# Side-chain replacements in a minibinder against a Chloroflexota SRPBCC domain-containing protein

Target sequence: MPENPVGKTKSQGWEVGVSRTLPIPENKAWQMILSALALPPEDGPESIDYRPGTSFETDDGTQGEIRSYEPGRLIRMKWQPKGSNTNTTLQIRITPAKTGTRISVHHEWLADSQHREAMRAQWARILEDLKDSIT

Starting binder, 82 residues: MRSEEEKREILEEFLKTVFGLLEDEEDKRLIRRLIRMVKRGEDIQPVILRFAIFKRSFEDRDPELYEKLKRLLEELEEEIKQ

The predicted pose of the binder on its target:
């Protein structure tokens, strides 16, 4: 059938979004999510240059490439976890909210609906772990 | 009430204990990095978060170690709150 299922688009393939608002400042939310993703530091020892085109590997083996970067606000990157045959696109956005800071995760170019649901669950768990770590 | 420096000392000792339980080199590399972050004076919350995610990775691949890491994290969190 030609109908696109929920979570699939012609321009981005299978995709999922997960967000959460937490009662913390934006700079803290940014540092927490970078840590959760095991991303290299933005400066100092072991840092990478966060510019479009920079390739990197996380300490848990994800291969990535920066596509967009706005310090403290947005990072968009290619994202292929160790052992995965699917090179995805992952975006993190930080925005202000009435009760704190909203962290938005958008994950695109996923392989199929099962992969989409696995990533939705994973990001939801990571955001829950983040909430728990600040209490 | 513990100071942030006291919390970092507790966290560093916790991470060294965890390091001693690991055999896989990639797992050790991650914990060694967390220890370096603590030694540099970084905030404890990002380190604890990264460890919680690391611990969860063992749930299927080493359930016995997972349960031990879970207990150790609970003890750490209690000690830090004192």
């Amino acid at each position: 059938m030609p109908e696109n299922p929920v979570g699939k688009t012609k321009s981005q393939g299978w995709e999922v979004g997960v967000s959460r608002t937490l009662p913390i400042p934006e700079n803290k939310a940014w540092q927490m999510i970078l840590s959760a993703l095991a991303l290299p530091p933005e400066d100092g020892p072991e840092s990478i240059d966060y510019r479009p085109g920079t390739s990197f590997e996380t300490d848990d083996g994800t291969q990535g490439e920066i596509r967009s970067y706005e310090p403290g606000r947005l990072i968009r990157m290619k994202w292929q976890p160790k052992g995965s045959n699917t090179n995805t696109t992952l975006q993190i956005r930080i925005t202000p909210a009435k009760t704190g800071t909203r962290i938005s995760v958008h994950h695109e170019w996923l392989a199929d609906s099962q992969h989409r649901e696995a990533m939705r669950a994973q990001w939801a768990r990571i955001l829950e772990d983040l909430k728990d770590s600040i209490t | 009430m513990r100071s942030e420096e006291e919390k970092r000392e507790i966290l560093e000792e916790f991470l060294k204990t965890v390091f001693g339980l690991l055999e896989d080199e990639e797992d050790k590399r991650l914990i060694r990095r967390l220890i370096r972050m603590v030694k540099r004076g970084e905030d404890i919350q990002p380190v604890i978060l990264r460890f919680a995610i690391f611990k969860r990775s063992f749930e299927d691949r080493d359930p016995e170690l997972y349960e031990k890491l879970k207990r150790l994290l609970e003890e750490l969190e209690e000690e830090i709150k004192q």

The site on this SRPBCC protein has a nonpolar helical patch (M32, A36, I126, L130) bordered by charged residues, including K28, R125 and D129 on helices and E46, D59 and K82 in loops. Binder helix 3 lies across the patch, while helix 2 faces the loop charges.

All structures and outcomes here are computed rather than measured. Each design is built from the best one so far, called the reference, and compared with it.

## Design 1: R36K+R56Y

Variant R36K+R56Y has far lower predicted affinity than the reference. In the starting binder, R36 forms a salt bridge with target E46, while R56 pairs with target D129 and rests against target R125. Lysine keeps the first charge, but tyrosine removes the second. That loss may matter, although the variant cannot be placed reliably and neither replacement is isolated.

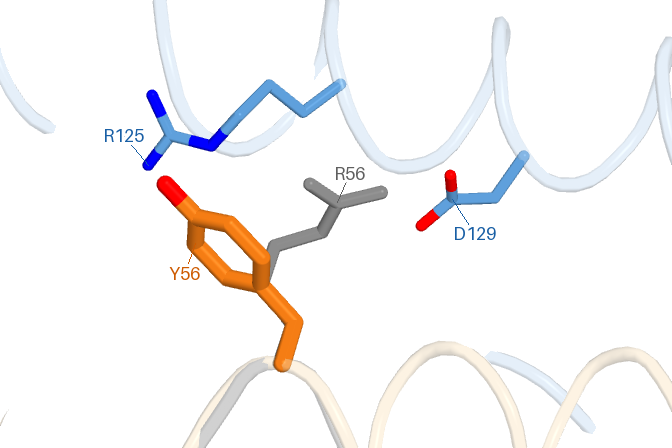
R56Y overlaid on the reference pose near target R125 and D129, with the old side chain gray, the new one orange and target residues blue. Each close-up shows one of several predicted models, with close polar atoms joined by dashes; some don't hold up in repeat predictions, and the text doesn't count them.

## Design 2: Q45D

The sequence containing Q45D is predicted to bind much more loosely. Binder Q45, on helix 3, sits against target K28 and M32. Aspartate might be expected to suit a neighboring lysine, but no dependable complex emerges in this background, so the contacts leave the drop unexplained.

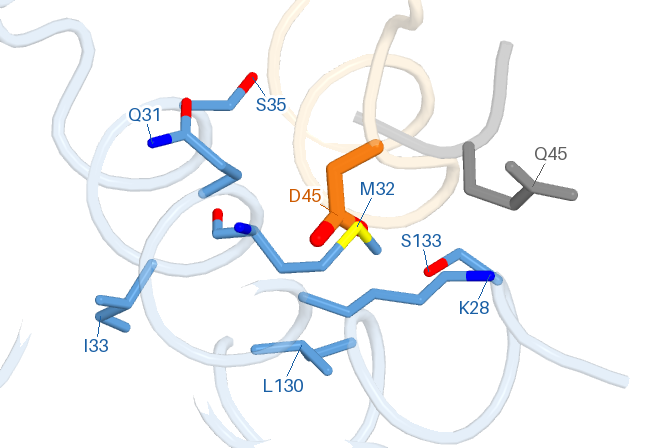
Q45D overlaid on the reference pose, with target residues including K28, M32 and S133.

## Design 3: P46K

Against the reference, P46K wins on predicted binding and is carried forward. Binder P46, on helix 3, touches target M32 and makes a backbone hydrogen bond to target S35. Lysine keeps both and also packs against S35, while binder R50 switches its salt bridge from target D60 to D59. The longer, more flexible side chain plausibly helps the helix settle onto this surface.

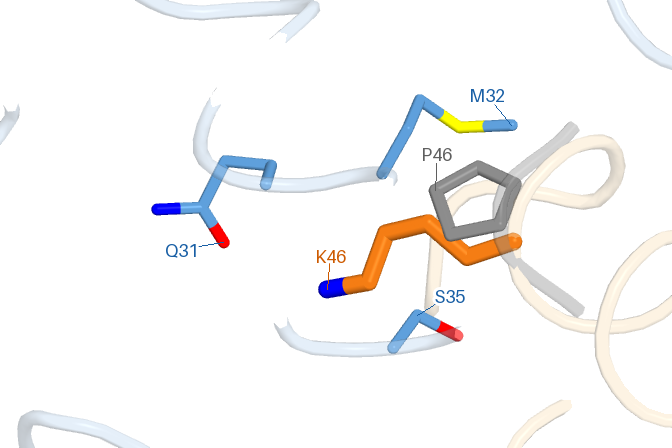
P46K beside target Q31, M32 and S35.

## Design 4: A52I

Next is A52I, and the result is modelled as a looser binder than the reference. Binder A52, on helix 3, contacts target D129. Isoleucine also reaches target S133, as does binder L49, but binder I53 loses target I126. The extra bulk may shift the helix, trading a useful nonpolar contact for less useful ones with a serine.

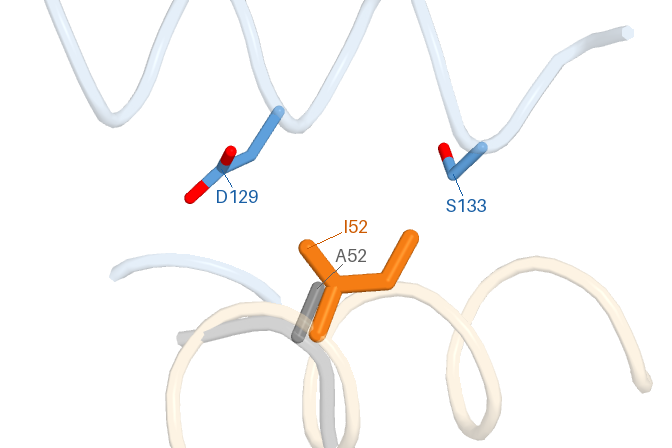
A52I beside target D129 and S133.

## Design 5: R33W+Q45N

The R33W+Q45N variant's computed affinity appears far lower than the reference's. Binder R33, on helix 2, bridges target E46 and D59. Binder Q45 now hydrogen-bonds to target K28 and the S133 backbone, besides touching M32. Tryptophan cannot form those salt bridges, and asparagine has less reach than glutamine. With no trustworthy pose, either could be responsible.

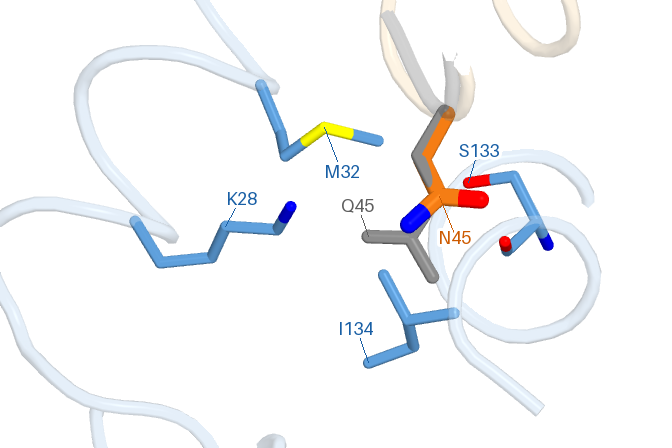
Q45N overlaid on the reference pose near target K28, M32, S133 and I134.

## Design 6: E26D+L73F

The binder receives E26D+L73F, and the predicted outcome is an improvement, so both join P46K in the reference. On binder helix 2, the shorter aspartate preserves the salt bridge to target K82. Position 73, on binder helix 4, has no stable target contact as either residue. Phenylalanine might alter the binder's internal packing, but the contacts neither explain the gain nor assign it.

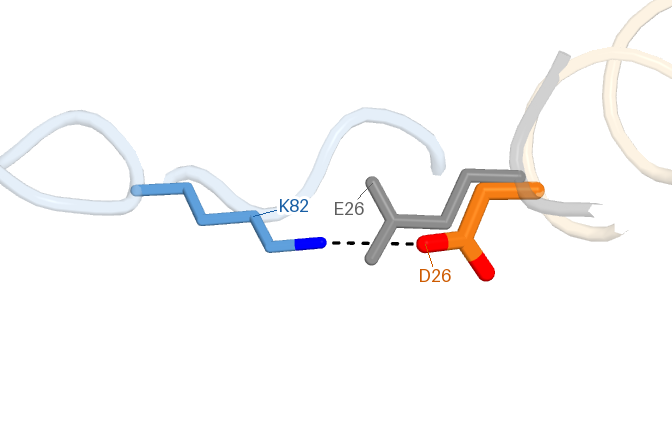
E26D beside target K82.

## Design 7: L49Q

Variant L49Q has much lower predicted affinity than the reference. Binder L49 projects from helix 3 against target M32, A36, D129 and L130, a mostly nonpolar setting. The variant finds no convincing placement, probably because burying an amide costs hydrogen bonds to water that this patch cannot replace.

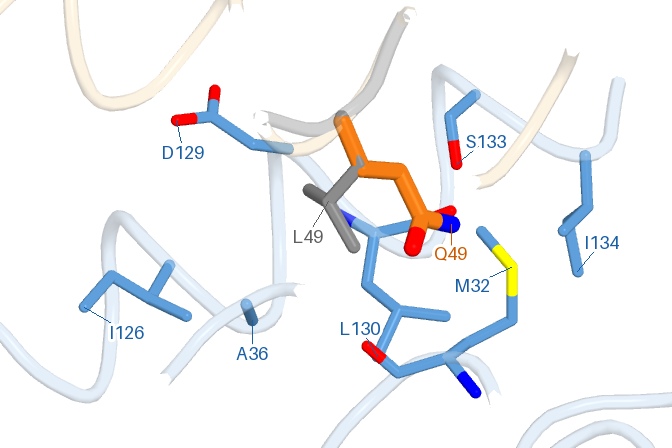
L49Q overlaid on the reference pose, with target residues including M32, A36, D129 and L130.

## Design 8: R33E+R36E

The sequence containing R33E+R36E is expected to bind far more loosely. Binder R33 gives up its salt bridges to target E46 and D59, and the new glutamate lies against D59, negative beside negative. Binder position 36 loses its pairing with target E46, and binder Q45 loses its bond to the target S133 backbone. Reversing both charges beside acidic loops likely turns attraction into repulsion.

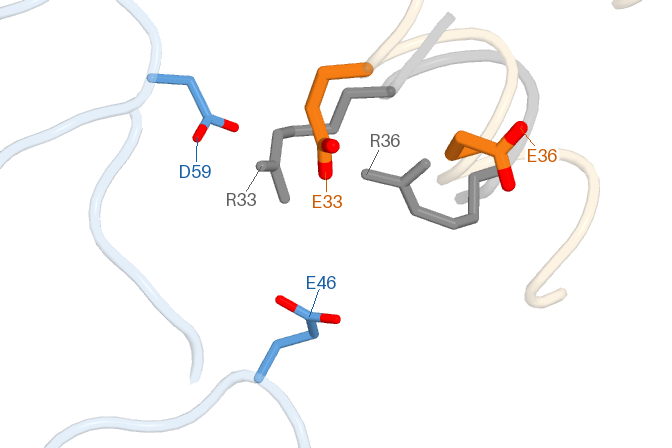
R33E+R36E with target E46 and D59.

## Design 9: L49D+E59D

Against the reference, L49D+E59D loses heavily on predicted binding. Binder E59, on helix 3, has no persistent target contact, whereas L49 occupies the target's nonpolar patch. No reliable complex is obtained. The cost of burying a charge makes L49D the likelier cause, though the pair does not separate the effects.

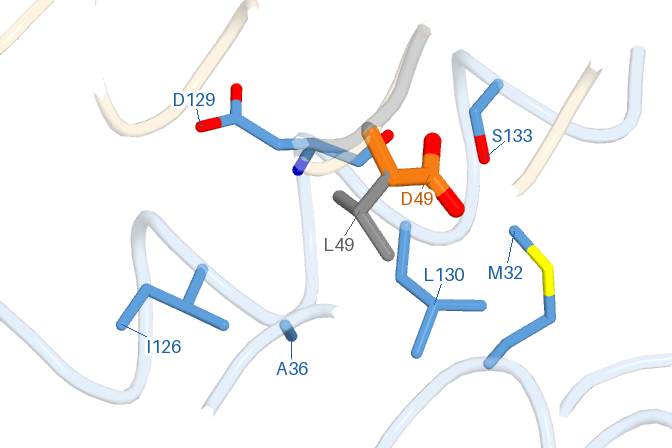
L49D overlaid on the reference pose, with target residues including M32, A36 and L130.

## Design 10: D43Q

Here the replacement is D43Q, giving a binder modelled as looser than the reference. Binder D43, in the loop before helix 3, forms a salt bridge with target K28; neutral glutamine makes no lasting contact. Binder Q45 also loses its hydrogen bonds to target K28 and S133, and binder R36 its bridge to target E46. The loop charge may therefore help position other contacts.

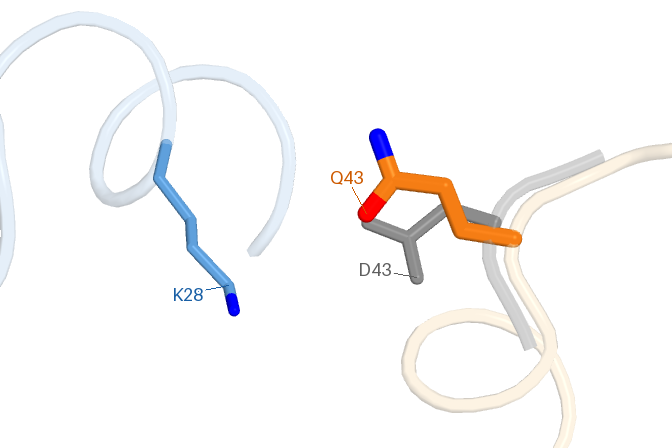
D43Q with target K28.

## Design 11: D43E+L49Y

The D43E+L49Y variant's predicted affinity looks far lower than the reference's. Glutamate keeps the charge facing target K28 but extends its reach, while tyrosine brings a large ring and a hydroxyl to the patch around target M32 and L130. Crowding is plausible, but the bound arrangement is uncertain and either replacement could contribute.

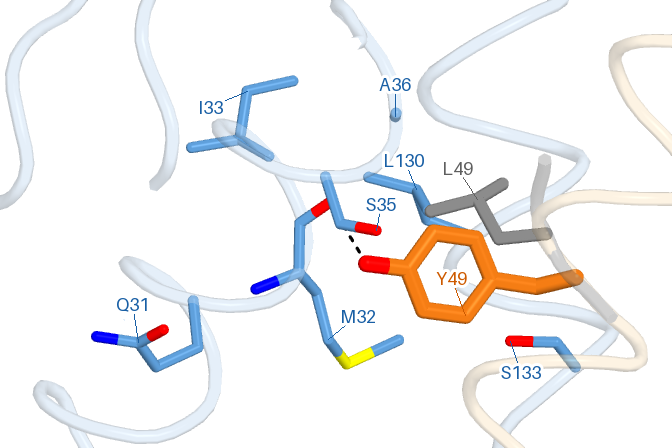
L49Y with target residues including M32, A36, L130 and S133.

## Design 12: L30V+Q45G

The binder receives L30V+Q45G, and computed binding declines. Binder L30, on helix 2, only grazes target D60, and valine loses that touch. Glycine at binder position 45 gives up hydrogen bonds to target K28 and S133 and packing against M32 and I134, leaving only faint contact. Binder K46 gains a hydrogen bond to target Q31, apparently too little to compensate. The missing glutamine is the likelier cause, though it is not isolated.

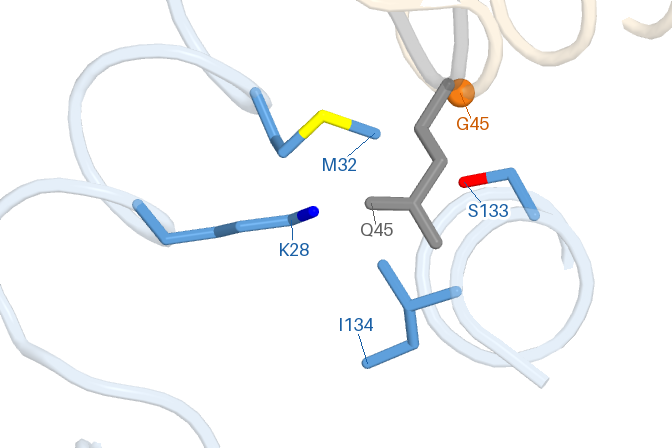
Q45G beside target K28, M32, S133 and I134.

## Design 13: D43N+R56K

Variant D43N+R56K has far lower modelled affinity than the reference. Asparagine removes the charge that pairs with target K28. Lysine stays positive but lacks arginine's broad guanidinium group, which may suit bridging target D129 while lying against R125. The earlier D43Q result suggests that losing the acid contributes, but without a credible pose the share of R56K is unknown.

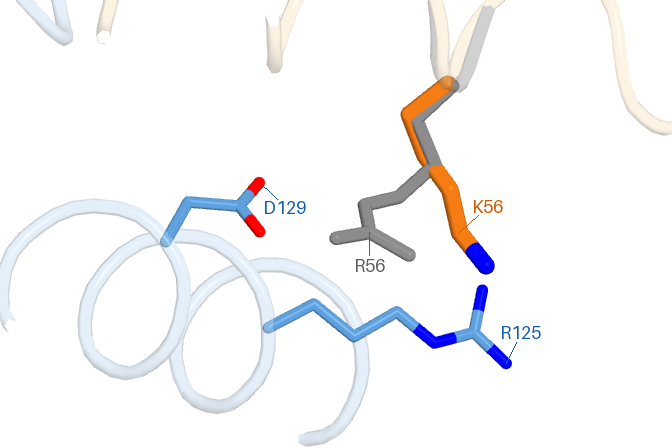
R56K overlaid on the reference pose near target R125 and D129.

## Design 14: R36Y

The sequence containing R36Y is predicted to bind about as tightly as the reference, which stays unchanged. The salt bridge to target E46 becomes a glancing contact, and binder R33 stops packing against target D59. The bridge from position 36 thus seems dispensable, perhaps because R33 also pairs with target E46.

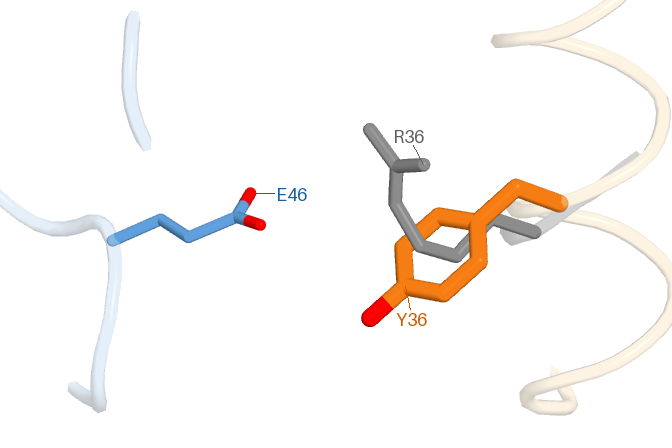
R36Y beside target E46.

## Design 15: L49D+K81R

Against the reference, L49D+K81R is predicted to lose on binding by a wide margin. Binder K81, on helix 4, only brushes target T135, and arginine conserves its charge. L49D again aims a carboxylate at the target's nonpolar patch, and again the complex is poorly defined. The same outcome with a different companion points toward L49D.

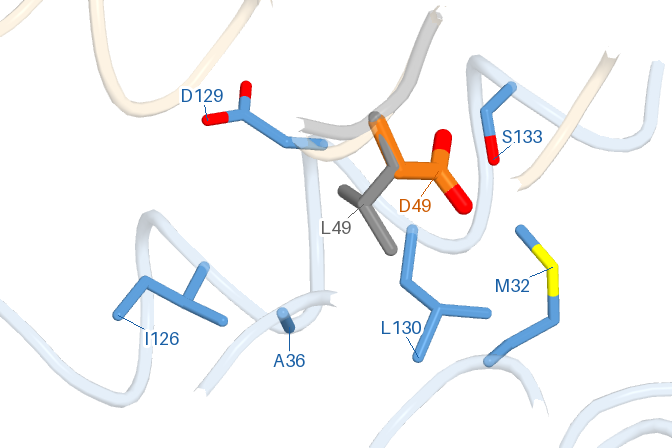
L49D overlaid on the reference pose, with target residues including M32, A36, I126 and L130.

## Design 16: Q45D+L76A

The pair under evaluation is Q45D+L76A, which gives a tighter predicted binder and becomes the reference. At binder position 45, the hydrogen bond to target K28 becomes a salt bridge. Aspartate gives up the bond to the target S133 backbone but hydrogen-bonds to both the backbone and side chain of target T135, nestling against M32, S133 and I134. Target S133 also gains packing from binder I48 and a backbone hydrogen bond from binder L49. Binder position 76, on helix 4, has no sustained target contact before or after.

Q45D alone fares far worse in the starting binder, so context matters. L76A, the replacements already carried forward, or some combination may let aspartate fit; these designs cannot say which.

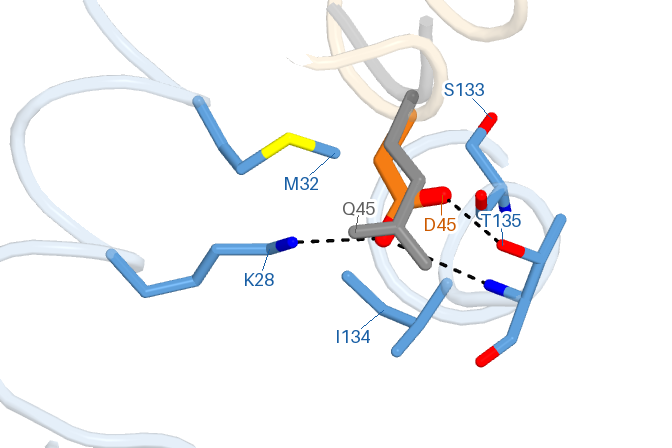
Q45D beside target K28, M32, S133, I134 and T135.

## The resulting binder

The best design overall carries E26D+Q45D+P46K+L73F+L76A, and its predicted binding is far better than the starting binder's, with a confidently modelled interface.

Final sequence: MRSEEEKREILEEFLKTVFGLLEDEDDKRLIRRLIRMVKRGEDIDKVILRFAIFKRSFEDRDPELYEKLKRLFEEAEEEIKQ

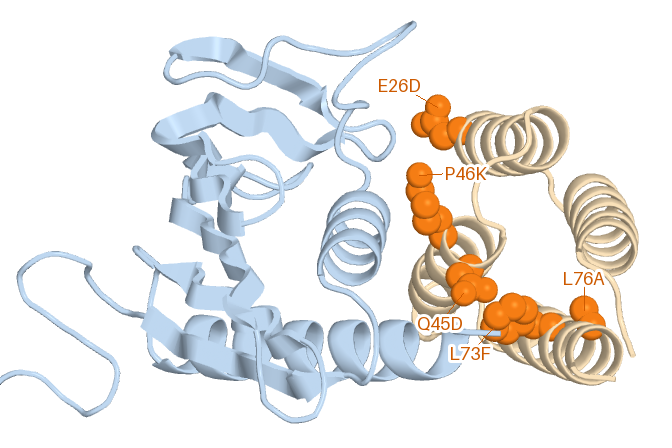
The final complex, with the target pale blue, the binder pale orange and side chains that differ from the start as orange spheres.

## What this target wants

The predictions favor a helix that presents aliphatic side chains to the target's nonpolar patch: binder L49 against target M32, A36 and L130, and binder I53 against target A36 and I126. Beside them, they prefer alanine to isoleucine at binder position 52 and lysine to proline at 46.

Around that center they favor complementary charges: binder R33 for target E46 and D59, binder D43 for target K28, and an acid at binder position 26 for target K82. Binder R56 pairs with target D129 and seems worth keeping, although it is never replaced alone. Binder position 45 suits a side chain that can engage both target K28 and the target's C-terminal residues, with aspartate favored only in the final background. Binder position 36 tolerates tyrosine.

The predictions argue against polar or charged residues at binder position 49, and possibly large rings there. They also disfavor a neutral residue at binder position 43 and acids facing the target's acidic loops.